A binder to this site on RelE, a bacterial addiction module toxin, faces a mixed surface. Acidic and basic side chains lie among greasy and aromatic ones, across helices, strands and loops, so covering the nonpolar parts risks burying a charge without a partner.

The target sequence is: MKLEFIYYSTRVERVILGLPKDLLTDFFAVQKMMIENGPNLGLPYTRAMGDGLFEIRLEAKDNIARVFYCTFKKSNIVILHSFIKKTRTTPDRELQLAKKRLKEVKQNG

The starting nanobody is: QVKLQQSGGGLVQPGGSLRLSCAASESIGSEDVMGWYRQAPGNQRELVATIFYNGKTNYADSVKGRFTISRDNAKNTVYLQMNNLEPGDTAVYYCNLVRLDPDWRRQHYWGQGTQVTVSS

Predicted starting complex, target first:
């Protein structure tokens, strides 16, 4: 079964597609790897965050971003939230938004 | 700092085969990803194949079914078996290692490059 990427909302999709070009290029590269190898590549590209939440770790010369996702059924990756990383740690508000959306995806199935 | 030493390559006729090797100067860890890139004159360097520590692989569409990446962990070596070579495969091939640096950023290390020429 081929993996399909689904966005939580059109706003989430627009944020991803509006990333700086080098980060967007990295997103598509990691996406291709996930399609070929499954949703859980592991470091350095992805990381499990617990409770069914995962992150894609985007890297470019001058920018870092994180893209939170979950799996839905066996073949779907749902992109929940993304942000450009400005600090060494993930701001709590970004994580909580992703967790809220994860809960909604699990409940609304 | 890890060093990557490549070997193999050369001139081959269309339809022929070559095997590239790349030895790392230190052990390859479970979070390291190795791979091969290639660059033809006038073109950007492009990904050819990657191999994860757990053995999962990823290939460029243009080489899928013809190229096979593999590794020997005891020798810290990655290989690229290239079959059914075409003139479009002519390029300098670069071994690559991706590793997290202390700041949790992806760091790329590159081999010296190996010329592969497929003459028609």
């Amino acid at each position: 079964m081929k993996l399909e990427f689904i966005y939580y909302s059109t706003r989430v999709e627009r944020v991803i597609l509006g990333l700086p070009k080098d980060l967007l290029t990295d997103f598509f590269a990691v996406q291709k790897m996930m399609i070929e190898n499954g949703p859980n590549l592991g470091l350095p590209y992805t990381r499990a965050m617990g409770d069914g939440l995962f992150e894609i770790r985007l890297e470019a010369k001058d920018n870092i971003a994180r893209v939170f996702y979950c799996t839905f059924k066996k073949s779907n990756i749902v992109i929940l939230h993304s942000f450009i990383k400005k600090t060494r740690t993930t701001p709590d508000r970004e994580l909580q938004l992703a967790k809220k959306r994860l809960k909604e995806v699990k409940q609304n199935g | 700092q890890v060093k990557l030493q490549q070997s193999g390559g050369g001139l081959v006729q269309p339809g022929g085969s070559l095997r590239l090797s790349c030895a790392a100067s230190e052990s390859i860890g479970s979070e390291d990803v190795m791979g091969w890139y290639r660059q033809a004159p006038g073109n950007q360097r492009e990904l050819v194949a990657t191999i994860f520590y757990n053995g999962k692989t990823n290939y460029a569409d243009s080489v899928k079914g013809r190229f096979t990446i593999s590794r020997d962990n005891a020798k810290n070596t990655v290989y690229l078996q290239m079959n059914n070579l075409e003139p479009g495969d002519t390029a300098v091939y670069y071994c690559n290692l991706v590793r997290l640096d202390p700041d949790w950023r992806r760091q790329h290390y590159w081999g010296q490059g190996t010329q592969v020429t497929v003459s028609s």

Nothing here has been tested at the bench: structures and effects on binding all come from a model. Numbering runs sequentially along each chain, not by an antibody scheme. Each variant is built from and compared with the best design so far, the incumbent, and every substitution is in the binder.

What does glycine in place of Phe52 do in CDR2? It is predicted to be harmless. The ring lies against the target's Leu41 and Tyr45, and glycine keeps no steady contact. The binder shifts, however, and its Tyr37 hydrogen-bonds to the target's Tyr45 while its Leu47 meets the target's Met33. These new contacts may offset the lost ones. The incumbent stays.

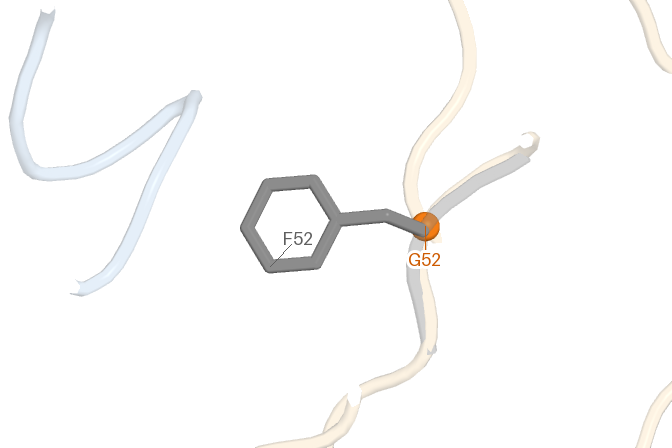
Glycine in place of Phe52, with the old binder laid onto the new pose; close-ups show old side chains gray, new ones orange and target residues blue, though none is near enough to draw here. Dashes in these pictures mark polar contacts in a single prediction; the discussion ignores those that don't recur across predictions.

How about tyrosine in place of Phe52, with methionine in place of Leu100 in CDR3? The model makes this variant much less likely to bind. Both original residues cover nonpolar surface, Leu100 at the target's Leu43 and Pro44. The variant cannot be placed reliably, so contacts do not reveal which substitution is responsible.

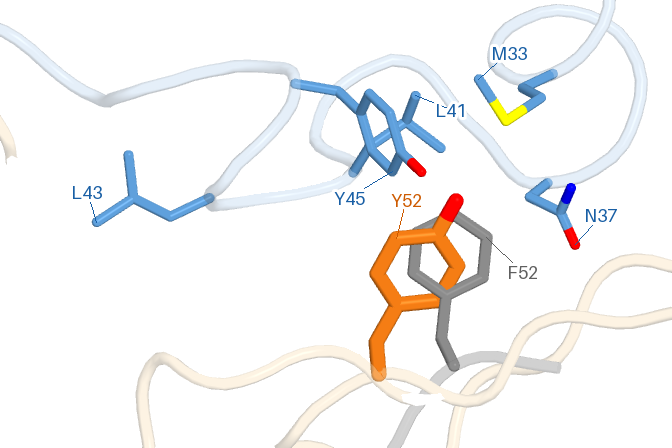
Tyrosine in place of Phe52, with the target's Met33, Asn37, Leu41, Leu43 and Tyr45.

What follows from leucine in place of Arg105 and glycine in place of Arg106, both in CDR3? A large predicted loss. In the incumbent, Arg105 forms a salt bridge with the target's Glu59, and Arg106 with its Asp26. The variant's pose is uncertain, but removing both positive charges plausibly leaves this acidic patch without partners.

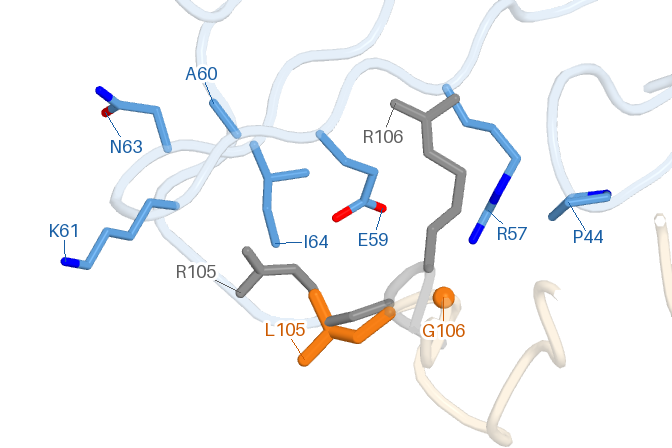
Leucine in place of Arg105 and glycine in place of Arg106, laid onto the earlier pose near the target's Pro44, Arg57, Glu59 and Ile64.

And glycine in place of Thr57, with asparagine in place of both Asp103 and Arg105? The combination is predicted to be harmful. Neutral amides cannot keep the salt bridges from Asp103 to the target's Arg88 or from Arg105 to its Glu59. That may explain the loss, though no dependable pose emerges and the glycine could contribute.

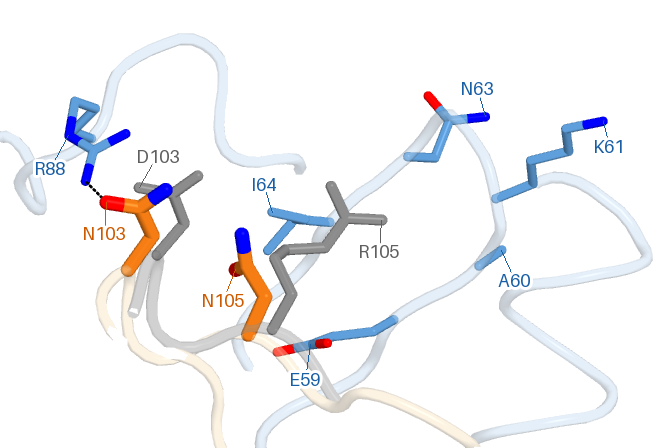
Asparagine in place of Asp103 and Arg105, with the target's Glu59, Ile64 and Arg88.

Does valine in place of Thr57 matter? Predicted binding is essentially unchanged. This CDR2 residue hydrogen-bonds to the target's Asn37 through its backbone, which valine does too, so the hydroxyl appears dispensable. The incumbent keeps threonine.

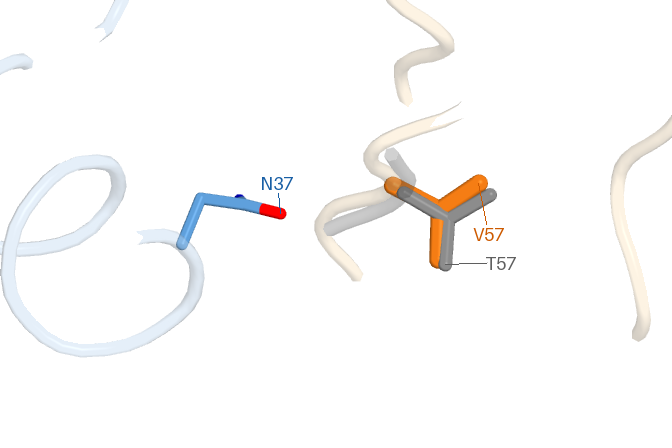
Valine in place of Thr57, beside the target's Asn37.

What about aspartate in place of Glu31 in CDR1, and serine in place of Pro102 in CDR3? Together they are expected to enhance affinity, and this variant becomes the incumbent. The shorter acid still rests against the target's Leu43, and neither residue at 102 makes steady contact, so the contacts leave the gain unexplained.

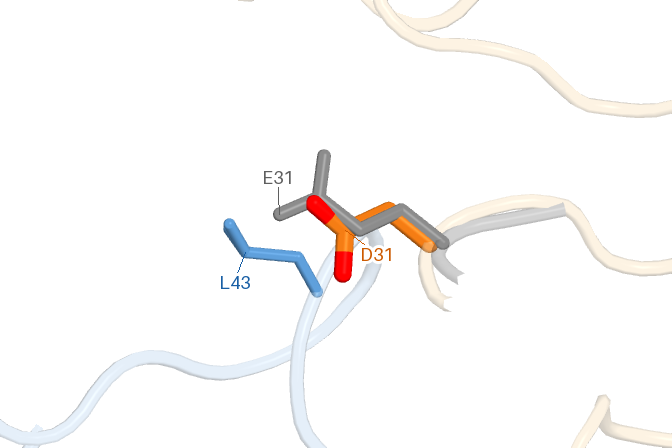
Aspartate in place of Glu31, beside the target's Leu43.

How does tyrosine in place of Lys56 fare in CDR2? It brings a large predicted gain and is carried forward. Lysine touches the target's Asn37 and hydrogen-bonds to its backbone. Tyrosine gives up that bond but spans both Asn37 and Leu41, and a broad ring probably covers the leucine better than a flexible, charged chain can. Elsewhere, the binder's Asn58 gains a hydrogen bond to the target's Lys32, while Asp103 loses its salt bridge.

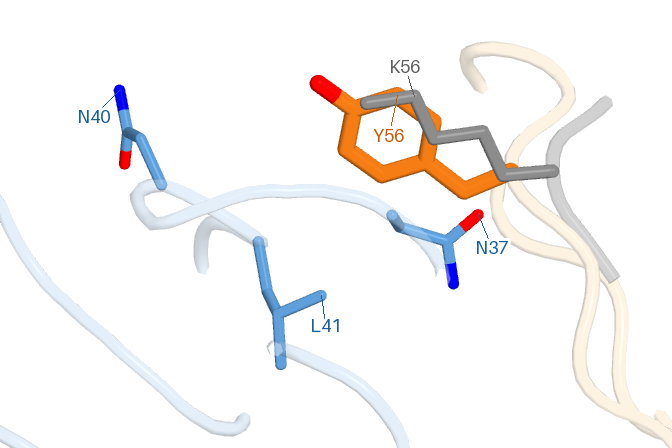
Tyrosine in place of Lys56, with the target's Asn37, Asn40 and Leu41.

What does valine in place of Thr57 do next to that tyrosine? It is again predicted to be harmless, and is not kept. The backbone bond to the target's Asn37 persists, while the binder's Asn58 switches its hydrogen bond from the target's Lys32 to Glu36.

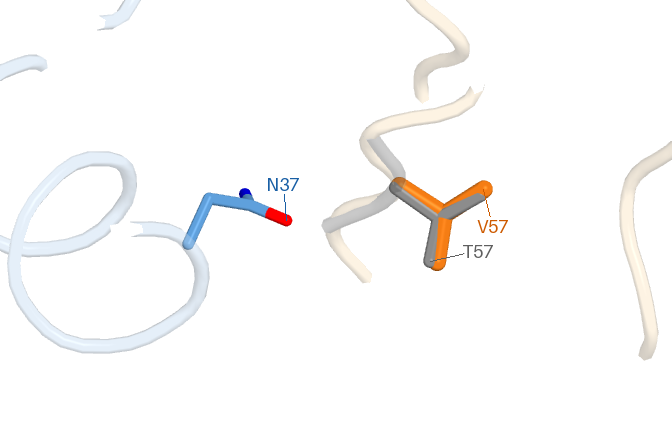
Valine in place of Thr57 in the Tyr56 design, beside the target's Asn37.

Suppose arginine stands in place of Tyr56, valine in place of Thr57 and histidine in place of Arg105? Affinity is expected to fall sharply. Arg56 bonds to the backbone of the target's Asn37 and Asn40 but leaves its Leu41. His105 keeps a hydrogen bond to the target's Glu59, without the salt bridge. Since valine alone changes little, the other substitutions are the likelier causes.

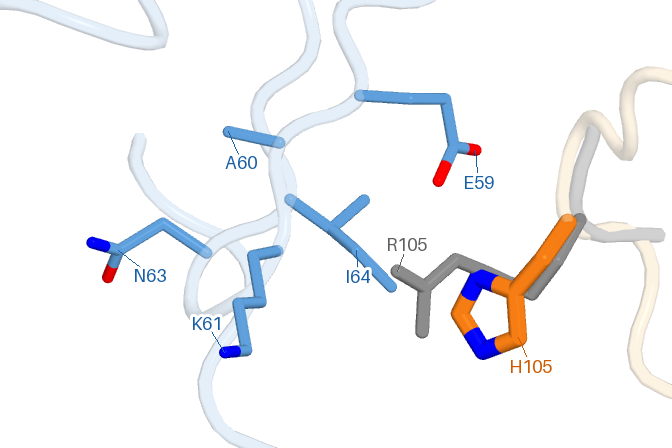
Histidine in place of Arg105, with the target's Glu59, Ala60 and Ile64.

What comes of threonine in place of Ser30, serine in place of Asn58 and glycine in place of Trp104? This variant is more likely to bind, by the model, and takes over as incumbent. Position 58 trades the target's Lys32 and Met33 for a hydrogen bond to its Glu36. Gly104 preserves the backbone bond to the target's Arg57, and position 30 makes no steady contact either way. Like-charge encounters also disappear, between the binder's Asp61 and the target's Glu36 and between the binder's Lys64 and the target's Lys32. That relief may help, but no single substitution can take the credit.

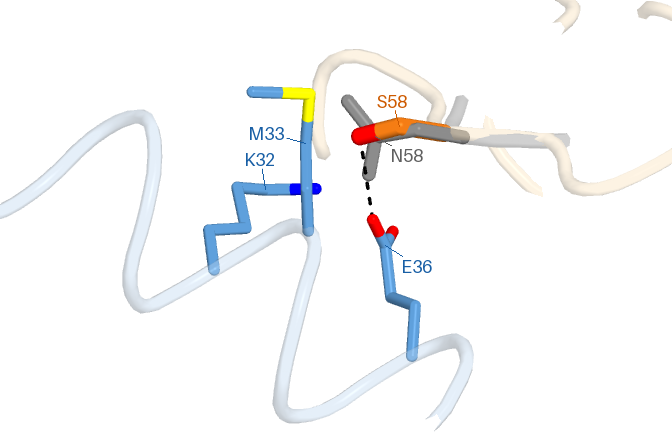
Serine in place of Asn58, with the target's Lys32, Met33 and Glu36.

What if asparagine returns in place of Ser58, with serine in place of Arg105? The result is a predicted loss. Asn58 goes back from the target's Glu36 to its Lys32 and Met33. Ser105 only grazes the target's Glu59 and Ile64, where arginine supplies both a charge and a long chain to lie against them. Either change could be costly.

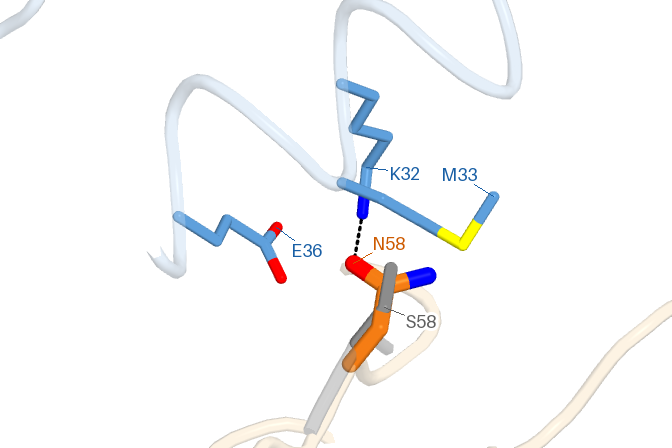
Asparagine in place of Ser58, with the target's Lys32, Met33 and Glu36.

How do valine in place of Arg105 and serine in place of Arg106 perform? They are predicted to be very harmful. The incumbent's arginines pair with the target's Asp26 and Glu59, which short, neutral residues cannot do. The model finds no trustworthy arrangement, so that explanation remains an inference.

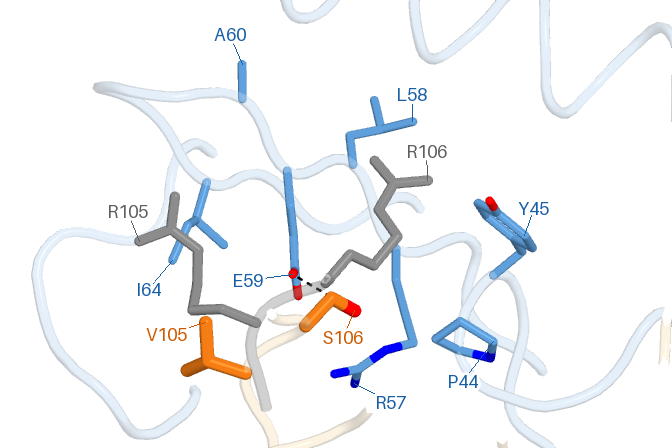
Valine in place of Arg105 and serine in place of Arg106, with the target's Pro44, Tyr45, Glu59 and Ile64.

What happens with isoleucine in place of Tyr56 and asparagine in place of Ser58? Binding becomes far less likely, by the model. Isoleucine touches the target's Asn37 but misses its Leu41, suggesting that greasiness without reach is insufficient. Asn58 merely brushes the target's helix, and the binder's Tyr59 loses its backbone bond to the target's Lys32.

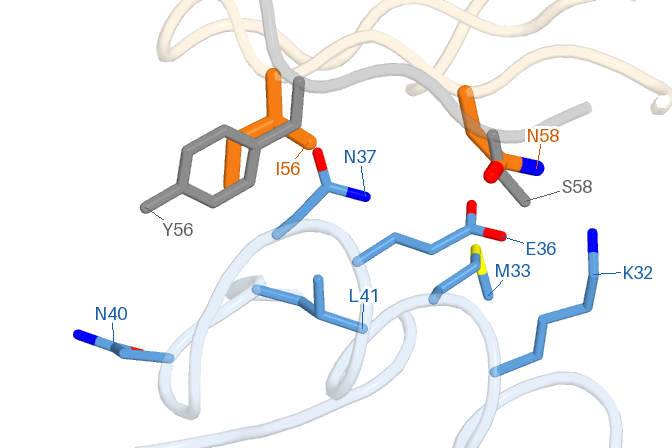
Isoleucine in place of Tyr56 and asparagine in place of Ser58, with the target's Lys32, Glu36, Asn37 and Leu41.

And lysine in place of Tyr56, phenylalanine in place of Ser58 and glutamate in place of Gly104? A large loss is predicted. Glu104 gains salt bridges to the target's Arg47 and Arg57, and Phe58 lies across its Lys32, Met33 and Glu36. Yet position 56 leaves the target's Leu41, and positions 58 and 59 lose their hydrogen bonds to its helix. The added contacts apparently do not compensate.

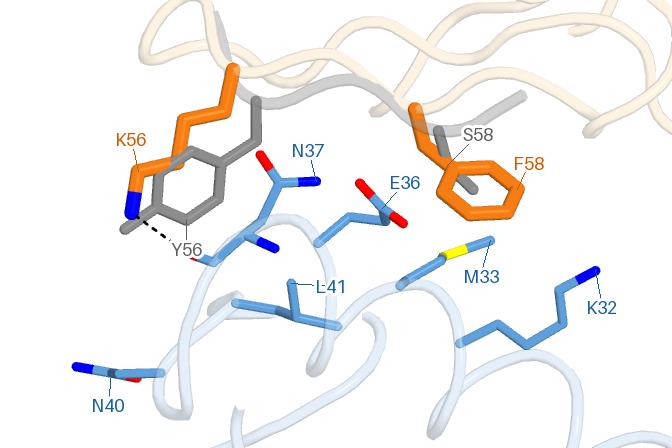
Lysine in place of Tyr56 and phenylalanine in place of Ser58, with the target's Lys32, Met33, Glu36, Asn37 and Leu41.

What of glutamine in place of Asp31 and serine in place of Tyr56? The pair is expected to reduce affinity greatly. Gln31 still meets the target's Leu43. Ser56 hydrogen-bonds to the target's Asn37 but falls short of its Leu41, and the binder's Tyr59 again loses its bond to the target's Lys32. The missing ring is the likelier cause, though it is not isolated here.

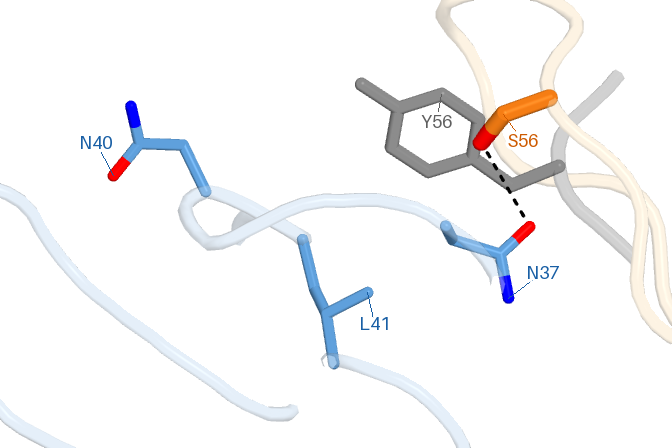
Serine in place of Tyr56, with the target's Asn37, Asn40 and Leu41.

What is the effect of histidine in place of Arg106? It is predicted to be harmful. Histidine retains contact with the target's Pro44, Tyr45 and Glu59, and adds a hydrogen bond to the Pro44 backbone, but the salt bridges to the target's Asp26 and Glu59 vanish. Shorter and mostly uncharged, it seems to fill the space without satisfying the acids.

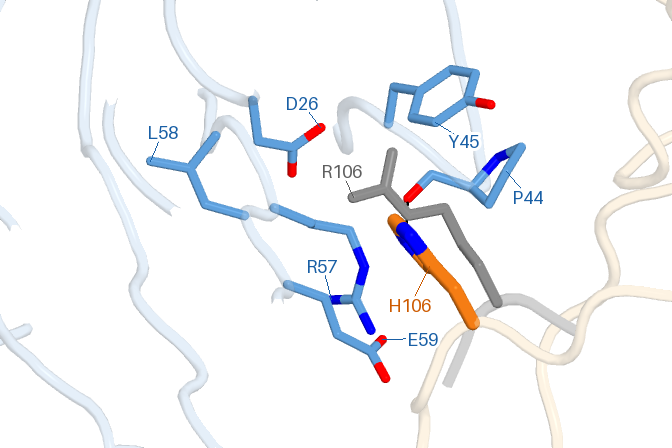
Histidine in place of Arg106, with the target's Asp26, Pro44, Tyr45 and Glu59.

How does glycine in place of Ser58 compare? The variant is less likely to bind, by the model. Without the hydroxyl, the hydrogen bond to the target's Glu36 goes, and the binder's Lys64 again sits near the target's Lys32. Both the lost bond and the renewed repulsion may contribute.

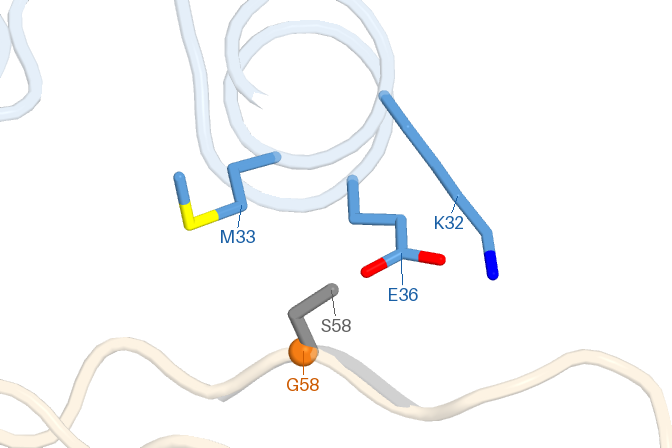
Glycine in place of Ser58, with the target's Lys32, Met33 and Glu36.

The best design overall carries Thr30, Asp31, Tyr56, Ser58, Ser102 and Gly104. It has a confidently modelled interface and is predicted to be far more likely to bind than the starting nanobody.

Its sequence is: QVKLQQSGGGLVQPGGSLRLSCAASESIGTDDVMGWYRQAPGNQRELVATIFYNGYTSYADSVKGRFTISRDNAKNTVYLQMNNLEPGDTAVYYCNLVRLDSDGRRQHYWGQGTQVTVSS

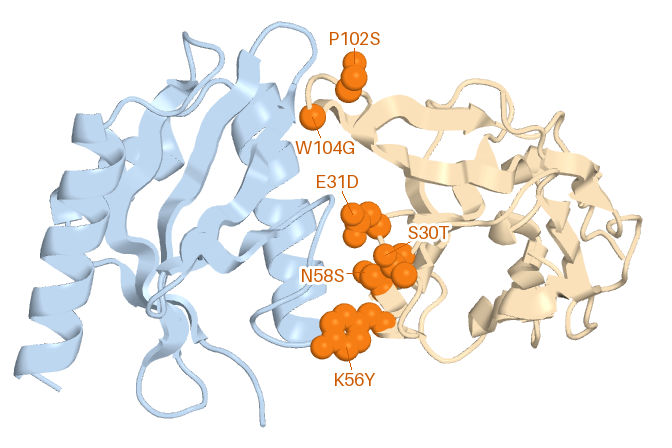
The final complex, with the target pale blue, the binder pale orange and side chains that differ from the start as orange spheres.

The predictions favor an aromatic ring at binder position 56 that reaches the target's Leu41, and a small hydrogen-bond donor at 58 for its Glu36. They also favor long, positive side chains at 105 and 106 against the target's Glu59 and Asp26, although only 106 is changed in isolation. Phe52 and Leu100 cover the target's nonpolar loop, with Phe52 seemingly replaceable by glycine if the pose shifts. Positions 57 and 104 bond through the backbone, so valine and glycine respectively can serve there. The model's advice is to avoid neutralizing the arginines, trading the ring at 56 for a side chain that misses the leucine, or stripping the hydroxyl from 58.